# Notebook: a nanobody against a RelE-family toxin

The target is a type II toxin-antitoxin system RelE family toxin from Gammaproteobacteria; the chain shown may be one domain of it. The binder is a nanobody (VHH) of 120 residues.

Target sequence: MYVKVSQRAMKAMESLPRDVQEKACRAVELLKTDNERSVKPQQLKGGRGLFYGRLNTRFRIVYSKKQDEITIVDFVDVENISKVMRFD
Starting binder sequence: QVQLQESGGGLVQPGGSLRLSCAASGLTGSFNLLSWYRQAPGKERELVATTLLGGGGTQYADSVKGRFTISRDNAKNTVSLQMNSLKPEDTAVYYCNLRSWGIGTFDAYWGQGTQVTVSS

In silico complex, binder last:
Amino acid sequence: MYVKVSQRAMKAMESLPRDVQEKACRAVELLKTDNERSVKPQQLKGGRGLFYGRLNTRFRIVYSKKQDEITIVDFVDVENISKVMRFD
Amino acid sequence: QVQLQESGGGLVQPGGSLRLSCAASGLTGSFNLLSWYRQAPGKERELVATTLLGGGGTQYADSVKGRFTISRDNAKNTVSLQMNSLKPEDTAVYYCNLRSWGIGTFDAYWGQGTQVTVSS
Repeated sequence: MYVKVSQRAMKAMESLPRDVQEKACRAVELLKTDNERSVKPQQLKGGRGLFYGRLNTRFRIVYSKKQDEITIVDFVDVENISKVMRFD
Repeated sequence: QVQLQESGGGLVQPGGSLRLSCAASGLTGSFNLLSWYRQAPGKERELVATTLLGGGGTQYADSVKGRFTISRDNAKNTVSLQMNSLKPEDTAVYYCNLRSWGIGTFDAYWGQGTQVTVSS
């Protein structure tokens, strides 16, 4: 699986708590190695091909998929998941 | 091209100390997260400590907090783990791991591991 990281996701990564940063890196590794089920993916309703996976109880990884490529779009607090759908 | 070189493992008595080092070369990413993991026989690999190369706070697993300390030499891209008050349950192979982020890229690297044995 080819993985790309957006500039938005890079900025979000820098602001995550350190332990969440480690979990985020592990989640990207799972996506890269075709282990998507391990992040418990859900499709964002109205998100136009966006998905989110679980990092912990509070944080989510937001990504898009096509054929052989995953783009990491953002990392968000679950309270803000609807804002991702509204603007993207 | 990224290479990680671990050193400093060994045999030590309970209550003793060891200092592990992980030297990274060939780094090209702008965000580099370095973590220490350990794996005891028959157990899953577990996170011990994680830090950001270039600065920022460090997070420790509860089982080692207060006993283990990370120090960084950013000029040499080297991270050391000072392990004090060692216990038999700290016996494991210790690995350094580097997750490197750049524009449009993500890569993860593992060291070869170094054995730490705490036994009387």

Numbering runs sequentially along each chain, so binder positions do not follow an antibody numbering scheme. No binding has been measured here: the structures and the effects on binding are all computed predictions.

In the starting model, the binder sits on target helices, with a strand edge alongside. From CDR1, F31 packs on target M13, E14 and Q21, and L33 on Q21 and E22. CDR2 lies around target R18. CDR3 does the most: R99 forms salt bridges with target E22 and E29, W101 fills a greasy patch of V5, M10, M13, C25, V28 and F75, F106 packs on C25, V28 and E29, and D107 pairs with K32. The starting design is the first template. Each round mutates the current template, which changes only when a variant is predicted to bind better.

## Round 1: F31Y, G56E, G104L

What is modeled here is F31Y in CDR1 with G56E in CDR2 and G104L in CDR3, and together they appear to impair binding to the target. In the template, F31 packs on target M13, E14 and Q21, G56 only grazes R18, and G104 shares a backbone-backbone H-bond with V5. The variant's pose is too uncertain to show which contacts survive, so the contacts don't say which mutation is at fault. The template stays.

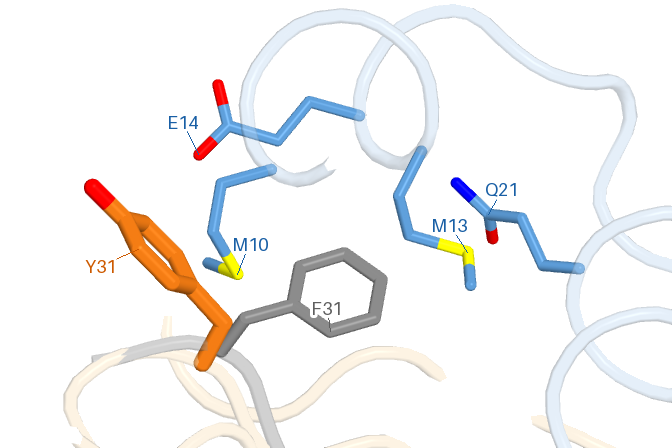
F31Y near target M10, M13, E14 and Q21, laid onto the earlier design's pose, with the old side chain gray, the new one orange and target residues blue. The close-ups each come from a single predicted structure, whose polar contacts are dashed; the text counts only contacts that most of the models share.

## Round 2: F31L, G57N, G104Y

The F31L, G57N and G104Y changes are predicted, as a set, to hurt binding. L31 keeps the greasy character of F31 but loses its flat ring, which may suit target M13 and Q21 less well. G57 gives a backbone H-bond to R18, and G104 pairs with V5 through its backbone. No reliable pose shows whether either bond persists, and the three effects cannot be separated. The template stays.

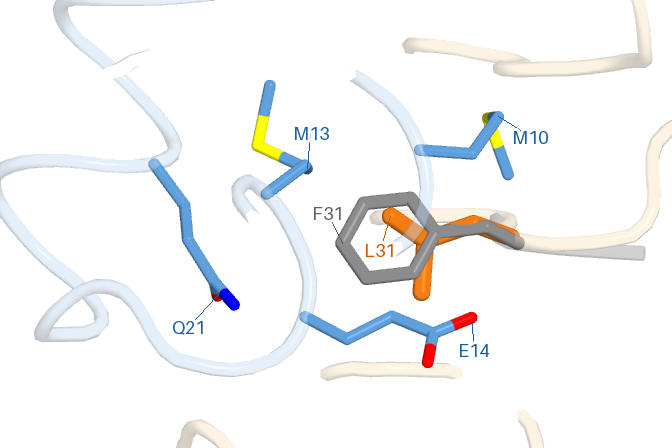
F31L beside target M10, M13, E14 and Q21, laid onto the earlier design's pose.

## Round 3: F31M, G56Q

Following F31M and G56Q, this binder is predicted to bind the target more weakly. M31 is greasy and flexible but, like L31, not aromatic, so losing the ring over M13, E14 and Q21 is a plausible cost. G56 touches target R18 only lightly in the template, and what Q56 does is unclear because the variant's interface is not confidently modeled. The template stays.

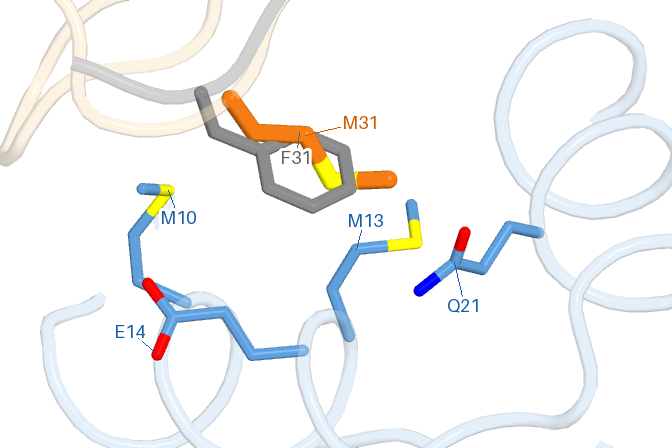
F31M beside target M10, M13, E14 and Q21.

## Round 4: G57S, A108F

G57S in CDR2 and A108F in CDR3, when compared with the template, are predicted to produce much tighter binding. S57 keeps the backbone H-bond to target R18. A108 packs only on E29, whereas F108 reaches E29, K32 and T33; its larger surface probably contributes, though the mutations are not tested apart. T50 also gains packing on E22, while L33 loses Q21. Both mutations carry forward in the new template.

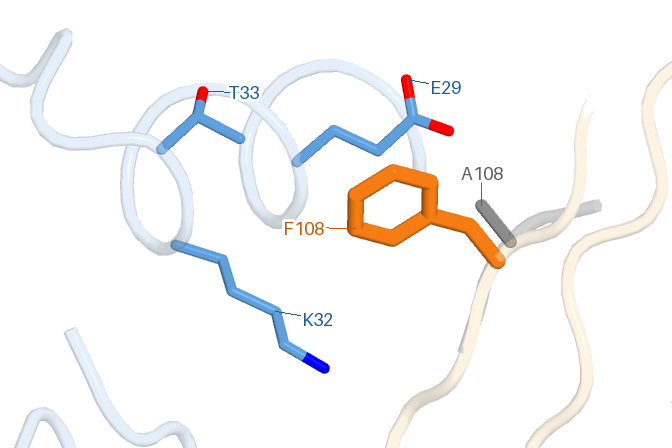
A108F beside target E29, K32 and T33.

## Round 5: F31Y, L33Q

With the template as the baseline, F31Y and L33Q, both in CDR1, are predicted to lower affinity for the target sharply. F31 packs on target M13 and Q21, and L33 on E22 and C25. Q33 swaps a greasy side chain for a polar one, which may cost packing near C25. The variant has no dependable pose, so neither mutation can be singled out. The template stays.

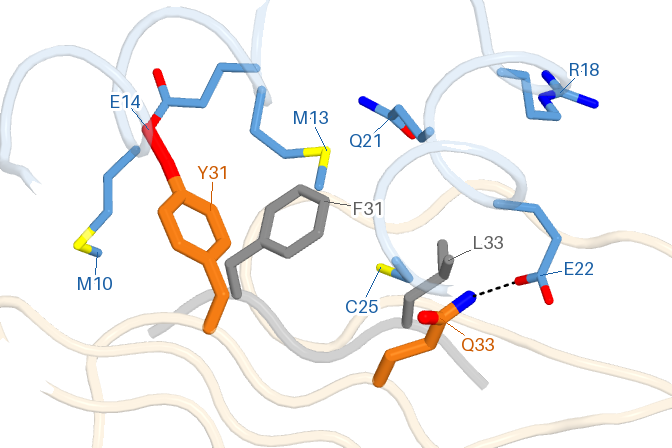
F31Y and L33Q near target M10, M13, E14, R18, Q21, E22 and C25.

## Round 6: S35A, R99Y

The predicted effect of S35A and R99Y on binding, judged against the template, is an improvement. S35 in CDR1 only grazes target E22, and A35 makes no steady contact. R99 in CDR3 gives up its salt bridges with E22 and E29; Y99 instead packs on C25 and E29 and H-bonds to E29. An aromatic side chain that also offers a polar group may suit this mixed surface. T50 loses its packing on R18. The pair is tested only together, and both mutations join the template.

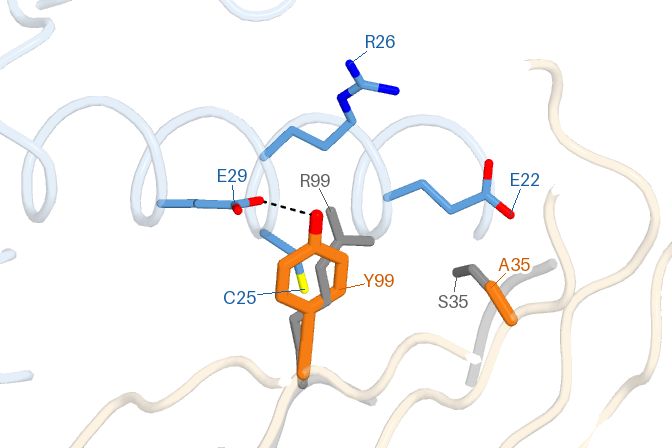
R99Y and S35A near target E22, C25, R26 and E29.

## Round 7: F31D, T51I, F106Y

What is modeled in this case is F31D, T51I and F106Y, and the set appears to impair binding to the target severely. F31 packs on target M13 and Q21, T51 skims R18, and F106 packs on C25, V28 and E29 while its backbone H-bonds to K32. D31 puts a charge where a ring meets M13, a likely poor match. The new contacts cannot be read with confidence, and the blame cannot be divided. The template stays.

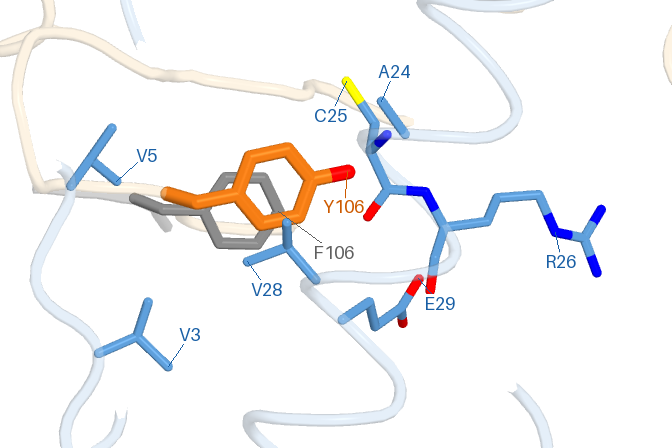
F106Y near target V3, V5, A24, C25, R26, V28 and E29, laid onto the earlier design's pose.

## Round 8: Y99R, T105S, F108S

The Y99R, T105S and F108S changes, all in CDR3, are together predicted to hurt binding badly. R99 regains the salt bridges with target E22 and E29 and still packs on C25. S105 grazes V5 just as T105 does. S108 packs on and H-bonds to E29 but loses K32 and T33, and W110 loses its H-bond to E29. The small S108 probably covers too little surface, but its share of the loss is not isolated. The template stays.

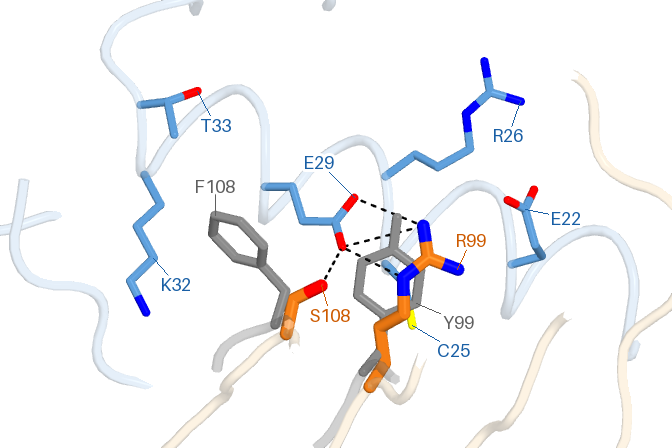
Y99R and F108S near target E22, C25, R26, E29, K32 and T33.

## Round 9: T50E, Y99D

Following T50E and Y99D, this binder is predicted to bind the target far more weakly. T50 H-bonds to and packs on target E22; Y99 packs on C25 and E29 and H-bonds to E29. Both replacements are acids placed near acids, so repulsion is a reasonable suspicion. The pose is too uncertain to confirm it or to separate the two. The template stays.

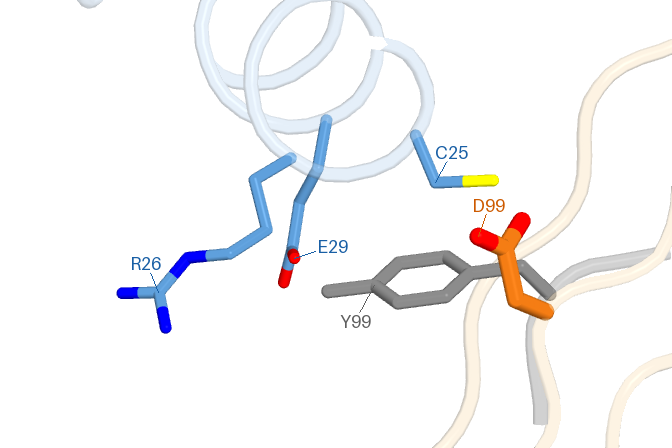
Y99D near target C25, R26 and E29, laid onto the earlier design's pose.

## Round 10: S30N, T58V

S30N in CDR1 and T58V in CDR2, when compared with the template, are predicted to produce about equivalent binding. S30 only brushes target M10, and N30 makes no steady contact. Neither T58 nor V58 has one either. With so little interface at stake, a flat result is unsurprising. The template stays, without these mutations.

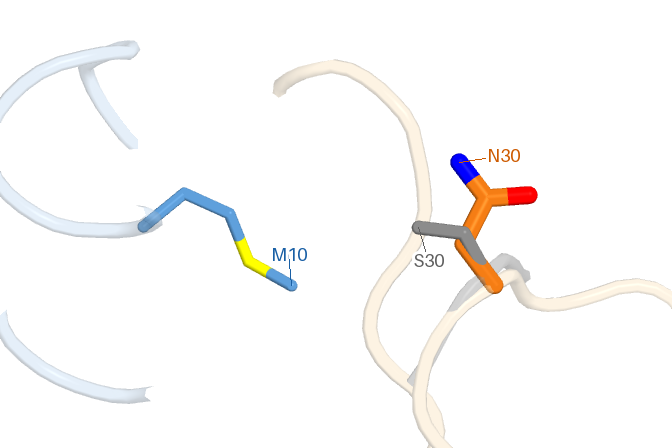
S30N beside target M10.

## Round 11: T50I, F106L

With the template as the baseline, T50I and F106L are predicted to lower affinity for the target greatly. I50 packs on target R18 and E22 but loses T50's H-bond to E22. L106 keeps the backbone H-bond to K32 and packing on V28, yet loses C25 and E29, perhaps because it lacks the breadth of a ring. New contacts from L33 to Q21 and from the Q59 side chain to the backbone of D19 do not make up for this. The two mutations remain unseparated, and the template stays.

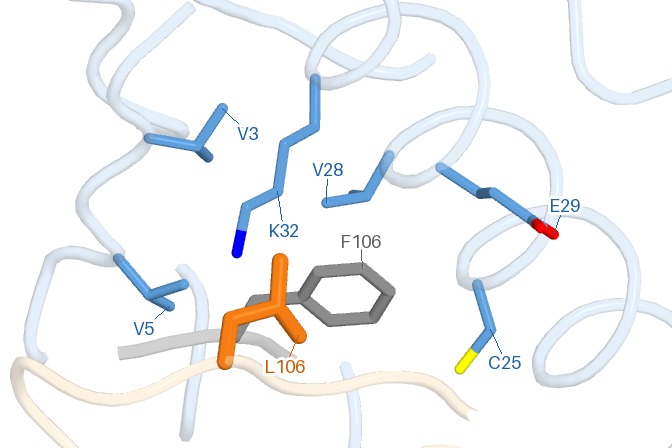
F106L near target V3, V5, C25, V28, E29 and K32.

## Round 12: Y99H, G104F

The predicted effect of Y99H and G104F on binding, judged against the template, is a large reduction. H99 keeps packing on target C25 and the H-bond to E29, but no longer packs on E29. F104 keeps the backbone pairing with V5 and adds Q7, while L33 gains Q21 and C25. With most contacts kept and several added, the contacts don't explain the size of the drop. The template stays.

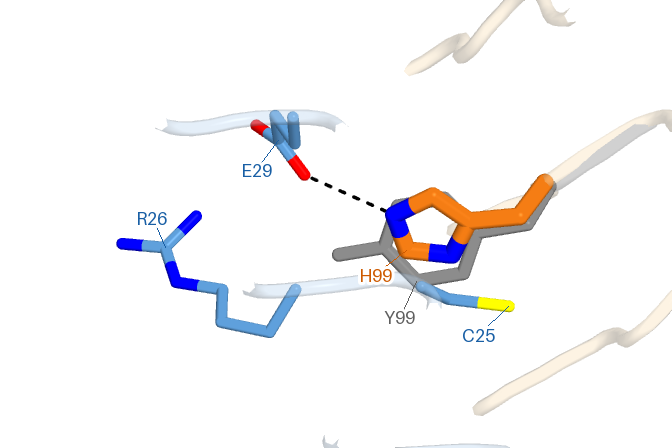
Y99H near target C25, R26 and E29.

## Round 13: L33F, W101Q, F106Y

What is modeled here is L33F, W101Q and F106Y, and the set appears to impair binding to the target severely. L33 packs on target E22. W101 packs on V5, M10, M13, C25, V28 and F75, with F106 beside it on C25, V28 and E29. Q101 puts a polar side chain against a largely greasy patch, a likely cost. No trustworthy pose shows the new contacts, and no single mutation is isolated. The template stays.

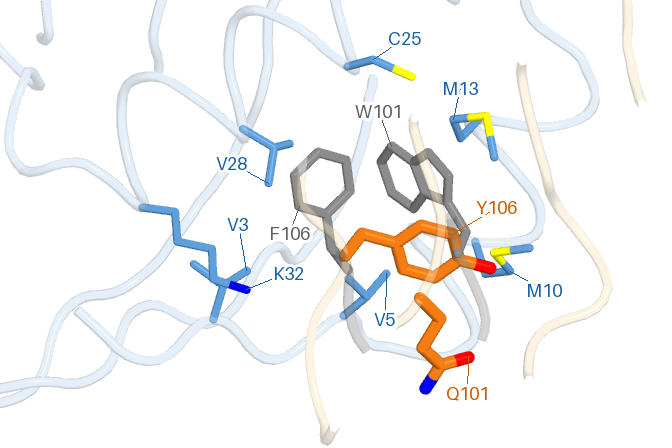
F106Y and W101Q near target V3, V5, M10, M13, C25, V28 and K32, laid onto the earlier design's pose.

## Round 14: T51D, T58Q

The T51D and T58Q changes in CDR2 are together predicted to hurt binding badly. T51 grazes target R18, but D51 makes no steady contact; Q58 now brushes R18. Elsewhere, W101 loses V28 and F106 loses E29. An acid near R18 might be expected to help, so the local contacts don't explain the result. The template stays.

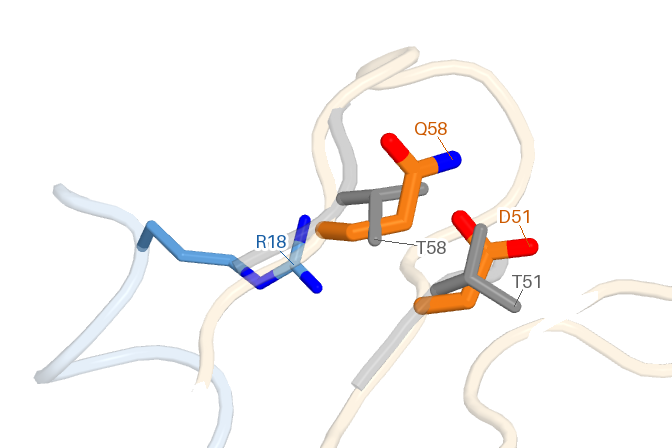
T51D and T58Q near target R18.

## Round 15: T50D, T51K, G104W

Following T50D, T51K and G104W, this binder is predicted to bind the target more strongly. T50 leaves its H-bond and packing with target E22, and D50 forms a salt bridge with R18, a sound match of opposite charges. K51 skims R18 as T51 does. W104 keeps the backbone pairing with V5 and also packs on S6. Y37 gains R26 and Q59 gains D19. The credit is shared, and all three mutations enter the template.

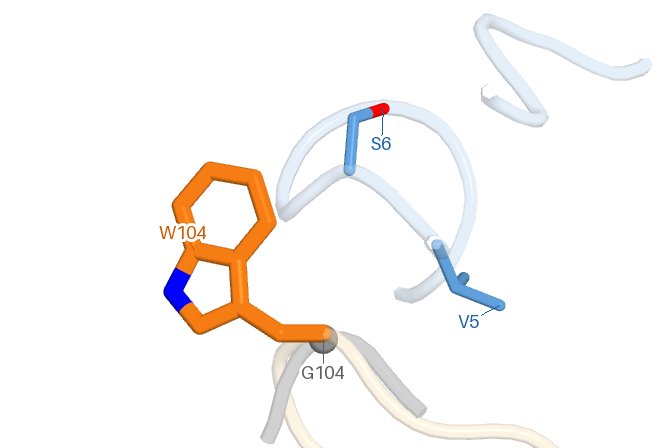
G104W beside target V5 and S6.

## Round 16: D50N, L52H, F108Y

D50N, L52H and F108Y, when compared with the template, are predicted to produce much looser binding. N50 has no charge to pair with target R18 and only grazes E22, a plausible part of the loss. H52 still packs on R18 and adds an H-bond to Q21. Y108 keeps F108's packing on E29, K32 and T33, while W104 loses its backbone pairing with V5. The mutations are not separated, and the template stays.

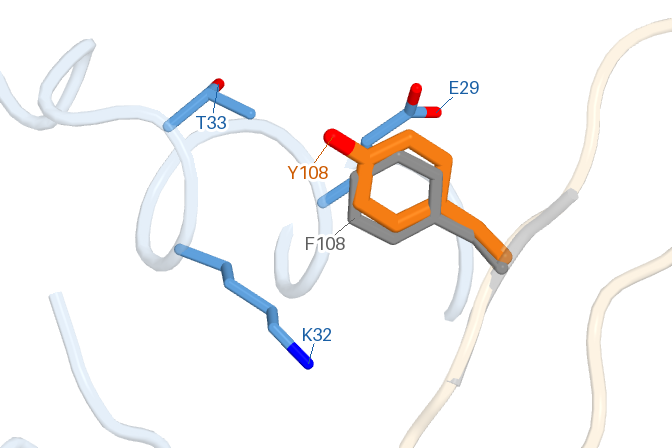
F108Y beside target E29, K32 and T33.

## Round 17: S30I, F31L, F106L

With the template as the baseline, S30I, F31L and F106L are predicted to lower affinity for the target sharply. S30 barely meets target M10, while F31 packs on M10, M13 and Q21, and F106 covers C25, V28 and E29. Two rings give way to leucines, so lost aromatic surface is a fair suspicion. The variant's contacts are not confidently placed, and the three effects stay entangled. The template stays.

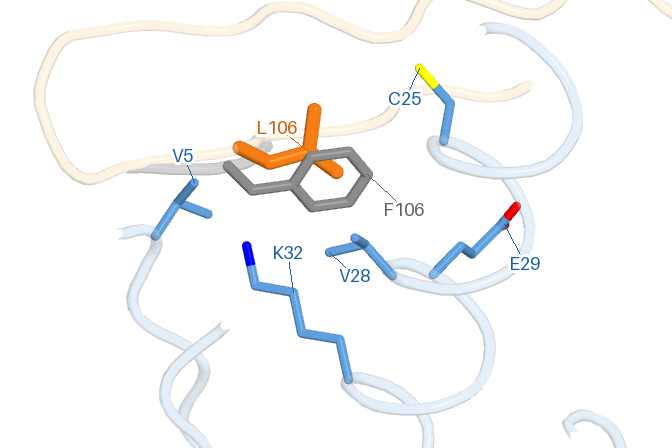
F106L near target V5, C25, V28, E29 and K32.

## Round 18: F31Y, K51T, G55S

The predicted effect of F31Y, K51T and G55S on binding, judged against the template, is an improvement. F31 packs on target M10, M13 and Q21; Y31 packs on M13 and E14 and H-bonds to Q21. Keeping a ring while adding a polar group may suit this mixed spot. T51 grazes R18 as K51 does, S55 makes no steady contact, and S57 gains a backbone H-bond to R18. F31Y also appears in two weaker combinations, so its benefit may depend on its partners. All three mutations carry forward.

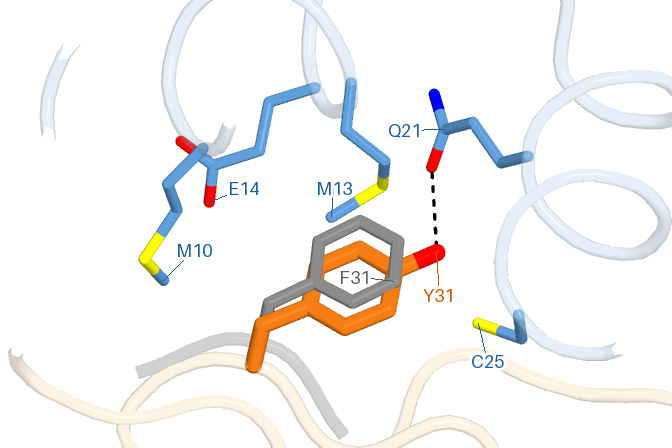
F31Y near target M10, M13, E14, Q21 and C25.

## The final design

This last template is the best design overall, predicted to bind far more strongly than the start. It differs by F31Y, S35A, T50D, G55S, G57S, R99Y, G104W and A108F; position 51 is back to its original T.

Final binder sequence: QVQLQESGGGLVQPGGSLRLSCAASGLTGSYNLLAWYRQAPGKERELVADTLLGSGSTQYADSVKGRFTISRDNAKNTVSLQMNSLKPEDTAVYYCNLYSWGIWTFDFYWGQGTQVTVSS

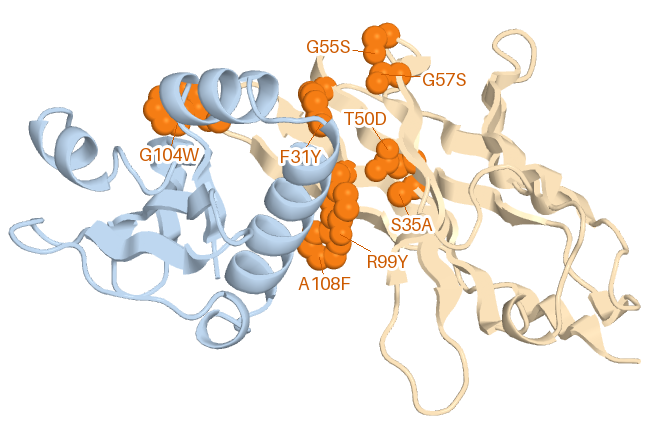
The whole final complex, with the target pale blue, the binder pale orange and the side chains that differ from the start shown as orange spheres.

## What this target wants from a binder

The predictions favor a broad aromatic surface from CDR3. W101 belongs on the greasy patch around target V5, M10, M13, C25, V28 and F75, and F106 on C25, V28 and E29. Every set that replaces F106 with Y or L is predicted to do far worse, as is the one set with W101Q, though always alongside other mutations. At 108, F is favored for covering E29, K32 and T33; S covers less, while Y keeps the contacts yet still sits in a losing set.

At 99, Y is favored beside target C25 and E29. R, H and D all fall in much weaker sets, and restoring R's salt bridges does not rescue binding. At 104, W fits the best design, but L, Y and F appear in losing sets, so bulk alone is no guarantee.

In CDR1, position 31 favors a ring over M13: L, M and D never appear in an improved set, while Y succeeds only in some company. L33 is best left greasy and unchanged, since Q and F both accompany large predicted losses.

In CDR2, D50 is favored for pairing with target R18. E50 and N50 sit in losing sets, so neither an acid nor a similar shape is enough by itself. S57 keeps a useful backbone H-bond to R18, and D107 is worth keeping for its salt bridge with K32. What to avoid, with doubt where mutations came together, is polar or shrunken side chains on the greasy patch, and acids beside target E22 and E29 without a basic partner.